# Interface mutations in a minibinder against a pectinesterase inhibitor domain

An arginine, set directly beside an aspartate, marked one end of the binding site on the target, a pectinesterase inhibitor domain-containing protein from Musaceae. From there the site ran along a helix, past a threonine and a cluster of leucines, to a loop bearing a lysine and a proline. The binder was a helical protein of 67 residues.

Target sequence: MMATHLFILFSLSSSLLPPASATSSPGGHGPSKDDGDIASICSHTDYVSLCINAAHTYGHAYAVIDAASLLGMHIHMASDRTQTVKDLASLLAAKPSSSHSVKQALAICIKLYGDALDDLVKGSDAIKARDEGTANSMLSGVISYYSTCDDAFTEIPASNPLSKQDGTLMHIVSNALALAHLILSKGP

Starting binder sequence: SKSKMEEVVDDVGLSAQEMVDIFEEVLKQTTNPRVRALIQRFLAEAPGMSPEEVKQAFVELLKQRLQ

Co-folded model of the target and the binder:
């Protein structure tokens, strides 16, 4: 039975918030402007503007804005966008004017996007378990899936219609890797 | 403003006719009656729509996660 619902709500079921450690003090900074605290955390990422925008777009869904909640926002963004481009890739593969080679490249991308969705979940779970090795392997693998989808089109006389989206997804998950490292380099 | 779904669709660069052709083909392969009804409504309405209206209807159909 096909379902038409939005399928990944990272803020709800696969939250990357660390366990509530017994932190009896306020966070390391006093009252903060959004730009100050967010800018400090996001400075650890390669795509700082994307990280800051995530906080402004999704921050209201979190009690606090810290590296863990920003990571959760990035995982949600990556999963939602991956599902969207996977669905669109399937429609493009159904387009009658798509050549056989384009349909084959899209089929590769559809599989890779499915693998990315699975490994985003595994990466998220690994971070909750403080297993940095597994988190790095999963999230780096996800980046390579988007890159491999893009590469499938370099071997045929056609452009990847999803190329801008694959680029954006690689940036989101690159930031997620940086945030995961920041979280897991700190003690409980 | 422009939704994330509309942004993704715009990046792909489909014409209104390509959007119609896609769902004509998808309808042949879809067995779920609810999904079939949504596609059939889109296809029935599309001839009376401008290209922009077709795109908006296509985006709304995608938001239903028909796949």
């Amino acid at each position: 039975m096909m379902a038409t619902h939005l399928f990944i709500l990272f803020s709800l079921s696969s939250s990357l918030l660390p366990p509530a450690s017994a932190t009896s003090s306020p966070g390391g900074h006093g009252p903060s402007k959004d730009d100050g605290d967010i800018a400090s955390i996001c400075s650890h990422t390669d795509y700082v503007s994307l990280c800051i925008n995530a906080a402004h777009t999704y921050g209201h869904a979190y009690a606090v804005i810290d590296a863990a909640s920003l990571l959760g926002m990035h995982i949600h963004m990556a999963s939602d966008r991956t599902q969207t481009v996977k669905d669109l890739a399937s429609l493009l593969a159904a387009k009658p004017s798509s050549s056989h080679s384009v349909k084959q490249a899209l089929a590769i991308c559809i599989k890779l996007y499915g693998d990315a969705l699975d490994d985003l979940v595994k990466g998220s779970d690994a971070i909750k378990a403080r297993d940095e090795g597994t988190a790095n392997s999963m999230l780096s693998g996800v980046i390579s899936y988007y890159s491999t989808c893009d590469d499938a089109f370099t071997e045929i006389p056609a452009s990847n219609p999803l190329s801008k989206q694959d680029g954006t997804l690689m940036h989101i998950v690159s930031n997620a890797l940086a945030l995961a490292h920041l979280i897991l380099s700190k003690g409980p | 403003s422009k939704s994330k779904m509309e942004e993704v669709v715009d990046d792909v660069g489909l014409s209104a006719q390509e959007m119609v052709d896609i769902f004509e083909e998808v309808l042949k392969q879809t067995t779920n009656p609810r999904v079939r009804a949504l596609i059939q409504r889109f296809l029935a309405e599309a001839p009376g729509m401008s290209p922009e209206e077709v795109k908006q209807a296509f985006v709304e159909l995608l938001k239903q996660r028909l796949q």

All structures and effects on binding were computed rather than measured. Each mutant was made from, and compared with, the best design up to that point, termed the reference.

## The central target helix and its flanks

The mutation V8F enlarged a valine in binder helix 1 that lay against target T84 and Q165. Predicted affinity decreased relative to the starting design, and valine was kept. The phenylalanine additionally reached target R81, V85 and L88, but the binder shifted and its F58 lost contact with target L88 and L91. The ring was probably too bulky to fit without disturbing the packing nearby.

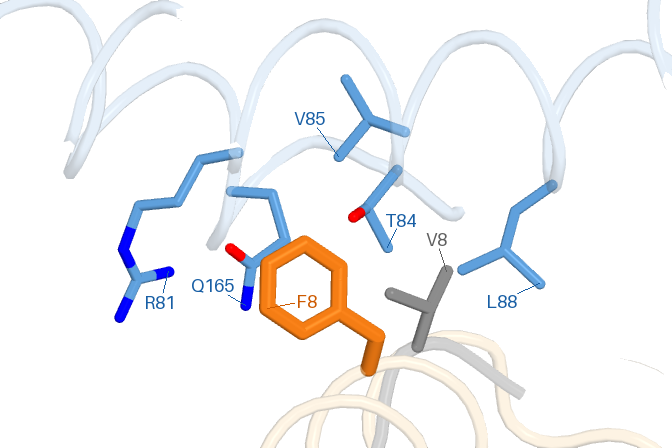
V8F near target R81, T84, V85, L88 and Q165, with the old side chain in gray, the new one in orange and target residues in blue. Throughout, dashed lines are the polar contacts of just the one model drawn; the text counts only contacts that most of the models share.

V26M, Q64S and R65Y were introduced together. Binder V26, in helix 2, had grazed target L91 and A94; in helix 4, Q64 had no stable partner and R65 rested on target F7. With these mutations, the binder was predicted to bind far less tightly, and none was retained. It adopted a different pose, with M26 against target L92 and P161, and Y65 against target L92 and K95, forming a backbone hydrogen bond with the latter. Binder S64 remained unengaged. The loss could not be assigned to any one mutation.

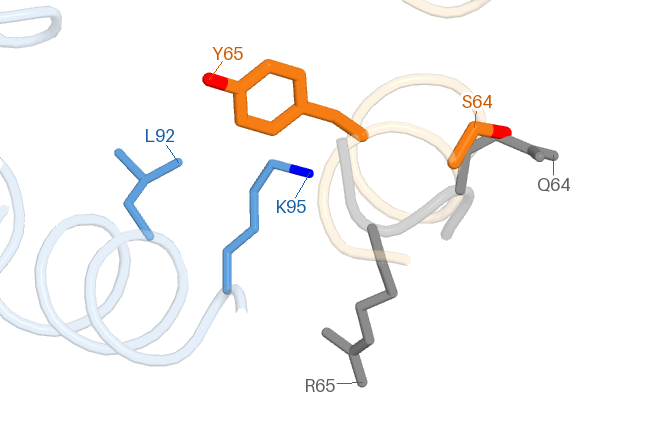
R65Y and Q64S with target L92 and K95, the old binder superposed on the new pose.

L66Q replaced a leucine near the end of binder helix 4 that made no lasting contact with the target. The mutant's modelled grip was tighter than before, and it became the reference. The glutamine lay just within reach of target Q83, T84 and D87. The pose also shifted: binder K4 gained a salt bridge to target D80 and a hydrogen bond to T84, while binder F58 left target L91. An amide plausibly suited this polar patch better than leucine, although the gain may also have come through the shift.

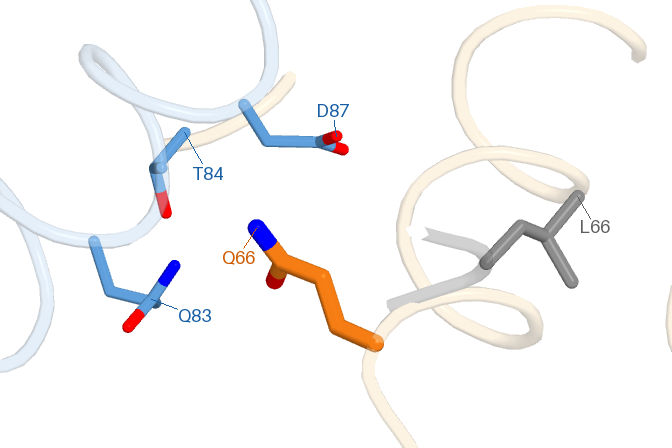
L66Q with target Q83, T84 and D87, the old binder superposed on the new pose.

Q66Y exchanged that lightly engaged glutamine for an aromatic residue. Against the reference, the mutant lost on predicted affinity, so Q66 stayed. The tyrosine leaned on target D87, whose carboxylate was presumably better served by a flexible amide than by a large ring.

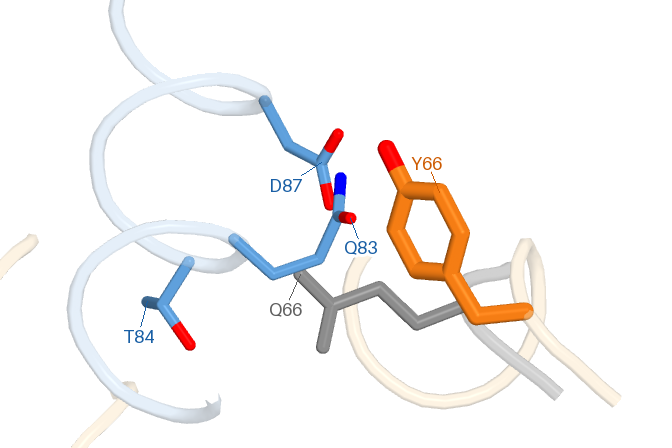
Q66Y beside target Q83, T84 and D87.

I22V, F23R and F58L altered hydrophobic residues of binder helices 2 and 4. I22 had contacted target L91 and K95, F23 target L91, and F58 target L88. Computed affinity decreased sharply, and the set was discarded. No reliable pose was obtained, so new contacts could not be described. Placing a charge beside the target leucines while trimming the surrounding side chains may have disrupted the interface or the binder's own core.

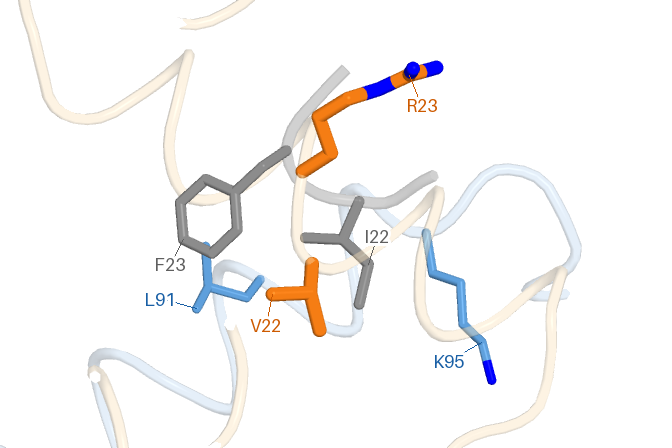
I22V and F23R with target L91 and K95, the mutant superposed on the reference pose.

## The charged rim

K4D reversed the charge of a lysine in binder helix 1 that lay against target D80 and R81, pairing with D80 and hydrogen-bonding to T84. With K4D, the binder was predicted to bind about as tightly, and the reference was unchanged. The aspartate formed a salt bridge with target R81 and a hydrogen bond with target Y58. Target L88 gained contact with binder V9 and L62 but lost binder V12. Because the target offered both charges here, one ion pair had apparently been traded for another.

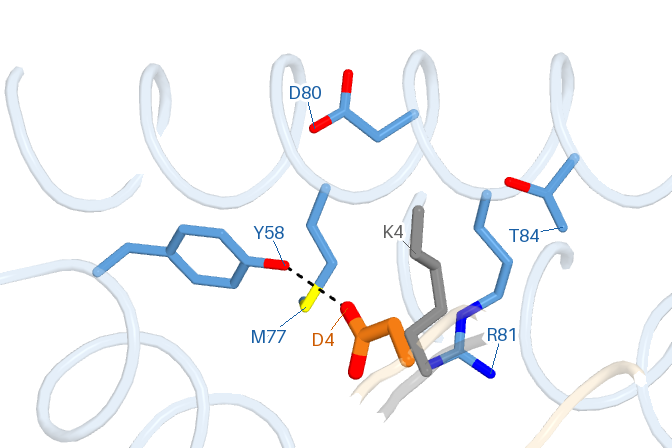
K4D among target Y58, M77, D80, R81 and T84.

E7R, D11G and D21L removed three acidic side chains from the binder. In helix 1, E7 had paired with target R81, and D11 had touched target K164 and hydrogen-bonded to Q165; in helix 2, D21 had rested on target P96. The mutant's predicted grip was far looser than before, and it was set aside. It could not be placed on the target with confidence. Repulsion from target R81, lost polar contacts and a helix weakened by glycine were all possible causes.

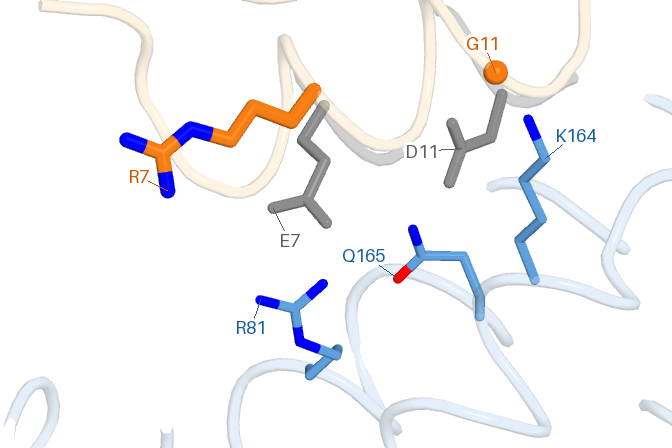
D11G and E7R with target R81, K164 and Q165, the mutant superposed on the reference pose.

K4L put an uncharged side chain in place of the binder lysine that met target D80, R81 and T84. Against the reference, the mutant won on predicted affinity and was carried forward. Leucine lay against the same residues without the salt bridge or hydrogen bond, and binder V9 gained contact with target L88. Lysine and aspartate each faced a like charge as well as an opposite one here, whereas leucine probably covered the nonpolar parts of the target side chains without repulsion.

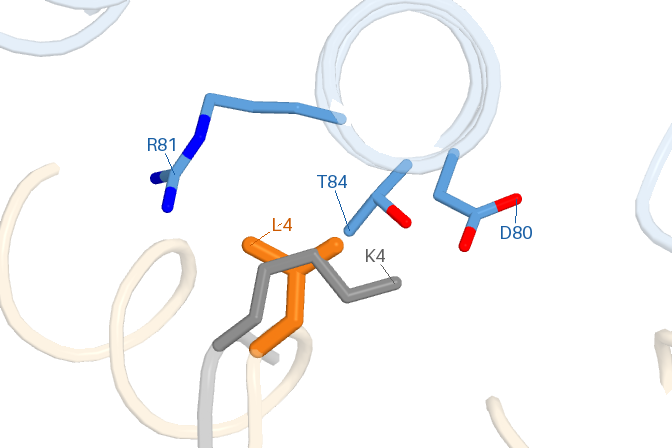
K4L beside target D80, R81 and T84.

## Binder helices 1 and 4

R65L replaced an arginine in binder helix 4 that, in this reference, only brushed target L91. Predicted affinity roughly matched that of the reference, which was retained. The leucine made only marginal contact with target L12, suggesting that neither side chain contributed much in this setting.

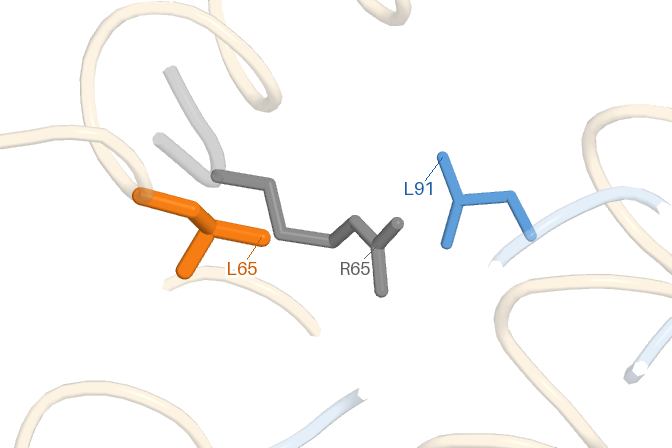
R65L with target L91.

M5V shortened a methionine in binder helix 1 that rested on target T84. With M5V, the binder was expected to bind about as tightly, and the reference stood. Valine still met T84, so the extra length of methionine seemed dispensable.

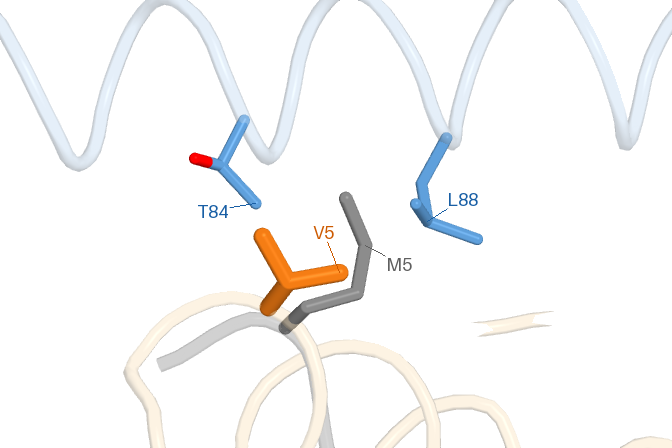
M5V near target T84 and L88.

M5Q set a polar side chain at the same position opposite target T84. The mutant's modelled grip was neither clearly tighter nor looser than before, and it was not adopted. Glutamine kept the contact, but the binder moved. Its V12, E25 and F58 gained contact with target P161, A94 and L88, respectively, while its V9 and L62 parted from target L88 and L91. These exchanges may have offset one another.

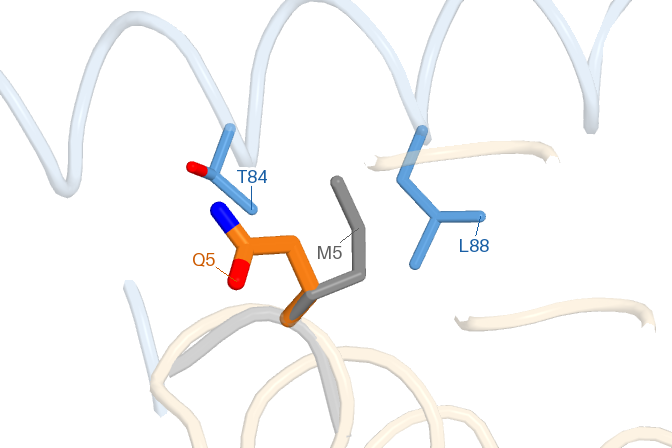
M5Q near target T84 and L88.

M5V and R65L were next combined with L62I, in helix 4. Binder M5 had rested on target T84 and L62 on target L91, which binder R65 only skimmed. Against the reference, the triple mutant won on predicted affinity and took its place. Binder I62 spanned target L88 and L91, V5 stayed on target T84, and L65 now lay against target F10. Binder Q66 also gained a hydrogen bond to target T84. Since M5V and R65L had each been neutral alone, the gain probably involved L62I, but whether it needed the other two was not tested.

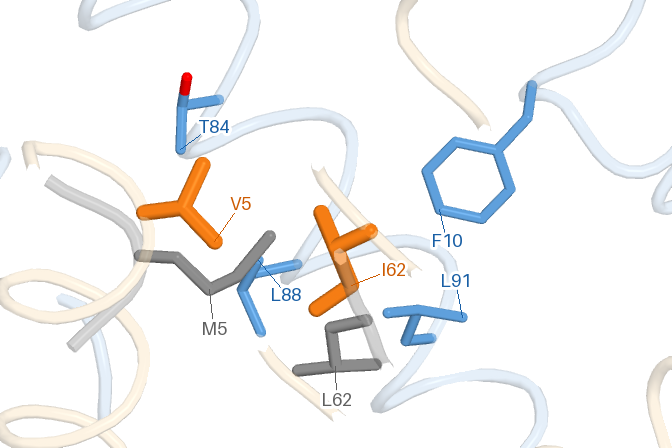
L62I and M5V with target F10, T84, L88 and L91.

## The leucine patch and its borders

L14V shortened a residue in the loop after binder helix 1 that contacted target L92. Computed affinity was close to that of the reference, and L14 was kept. Valine only grazed target L92 and K95, which suggested that close packing at this edge mattered little.

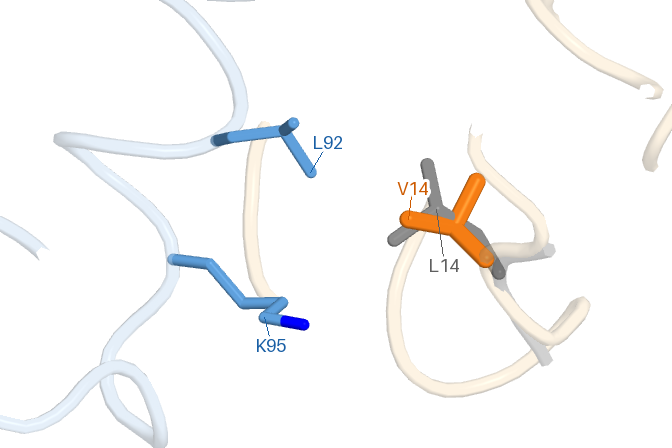
L14V beside target L92 and K95.

V9I, E25I and Q66Y spanned three binder helices. V9 had touched target L88, E25 had touched target A94, and Q66 had hydrogen-bonded to target T84 and D87. With these mutations, the binder was predicted to bind less tightly, and they were dropped. Binder I9 remained on target L88, I25 met target P96, and Y66 lay on target D87 without the hydrogen bonds; binder V5 also lost target T84. The result agreed with that for Q66Y alone, although the isoleucines may have contributed.

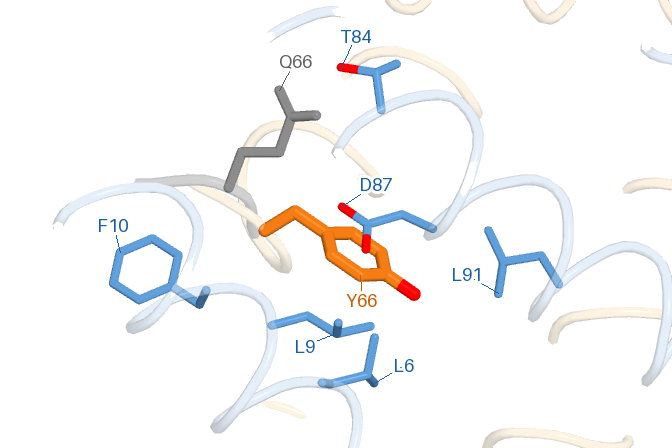
Q66Y with target L6, L9, F10, T84, D87 and L91.

L4I, L14F and F23R were made together. Binder L4 had covered target D80, R81 and T84, while binder L14 and F23 had met target L92 and L91, respectively. The mutant's computed grip was much looser than before, and the reference was retained. I4 touched only target R81, F14 reached target L88 and L92, and R23 found no stable partner. Binder D21 also left target P96. Both mutants containing F23R fared very poorly, consistent with a need for a hydrophobic residue there, but that mutation was never isolated and reduced packing at binder position 4 could also have mattered.

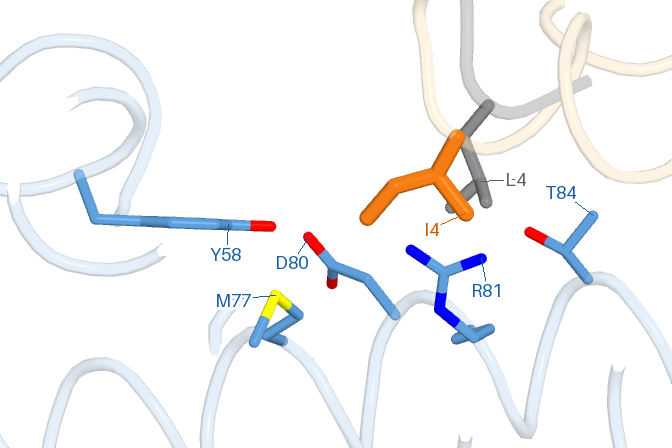
L4I among target Y58, M77, D80, R81 and T84.

V12I, I62L and L65G changed binder V12, which lay on target L92, I62, which bridged target L88 and L91, and L65, which met target F10. Against the reference, the mutant lost on predicted affinity and was not kept. Binder I12 extended to target L88 and L162, and L62 retained both leucine partners. However, G65 scarcely reached target L9, F10 and S11, and binder V5 lost target T84. Glycine may have cost both packing and helix stability, although its effect was not separated from the others.

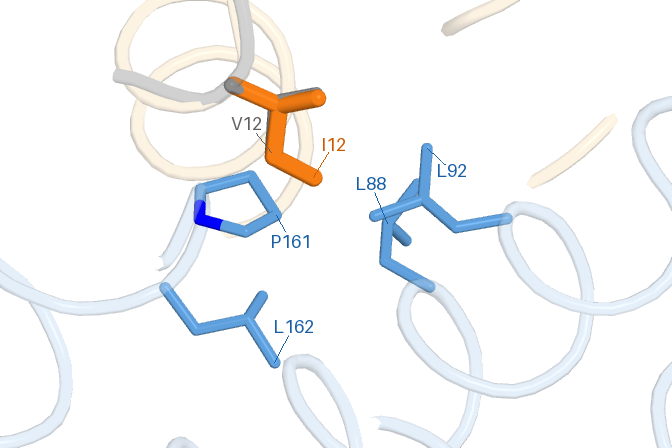
V12I with target L88, L92, P161 and L162.

## Binder helix 2 and the following loop

T30V replaced a binder loop threonine that had no persistent contact with the target. Predicted affinity approximately matched that of the reference, which stayed in place. Valine was equally unengaged, as expected of a position outside the interface.

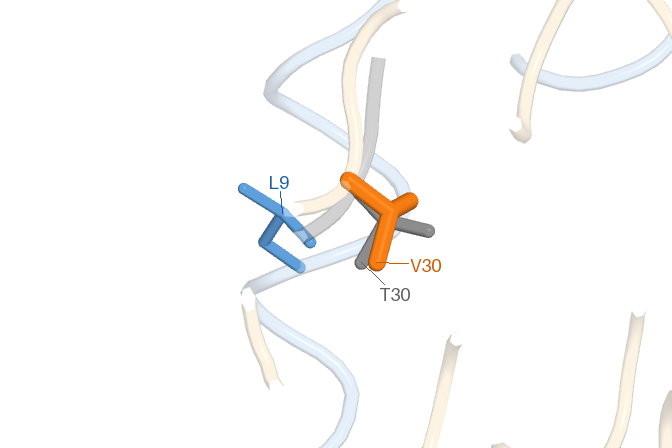
T30V with target L9.

D21E lengthened an acidic side chain in binder helix 2 that rested on target P96. With D21E, the modelled binder appeared to bind about as tightly, and aspartate was retained. Glutamate met the same proline, so this peripheral contact seemed to tolerate either length.

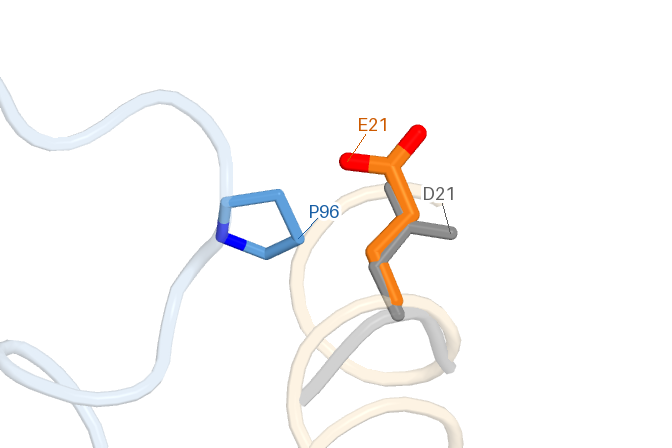
D21E beside target P96.

## The interface as a whole

The best design carried K4L, M5V, L62I, R65L and L66Q. Its predicted binding was far better than that of the starting design, and its interface was modelled with confidence.

Final binder sequence: SKSLVEEVVDDVGLSAQEMVDIFEEVLKQTTNPRVRALIQRFLAEAPGMSPEEVKQAFVELIKQLQQ

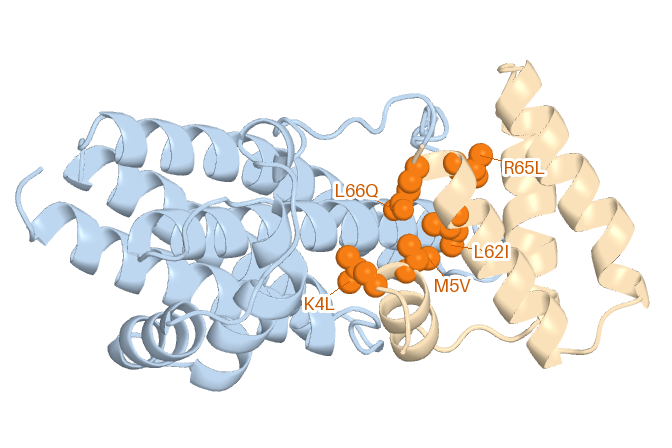
The final complex, with the target in pale blue, the binder in pale orange and side chains that differ from the start as orange spheres.

The predictions favored a hydrophobic surface over target L88, L91 and L92, supplied by binder V8, V9, V12, L14, I22, F23 and I62, and extended to target F10 by binder L65. At the rim, they preferred leucine to either charge at binder position 4, opposite target D80 and R81, and glutamine to leucine or tyrosine at position 66, opposite target T84 and D87. Acidic binder residues E7, D11 and E18 paired with target R81, K164 and K95, respectively, though none was tested alone. Binder positions 5, 14, 21 and 30 tolerated the single substitutions tried.

The predictions disfavored aromatic rings at binder positions 8 and 66. On the weaker evidence of combined mutations, they also argued against arginine at position 23, glycine or tyrosine at position 65, and stripping the acidic residues from the binder's rim.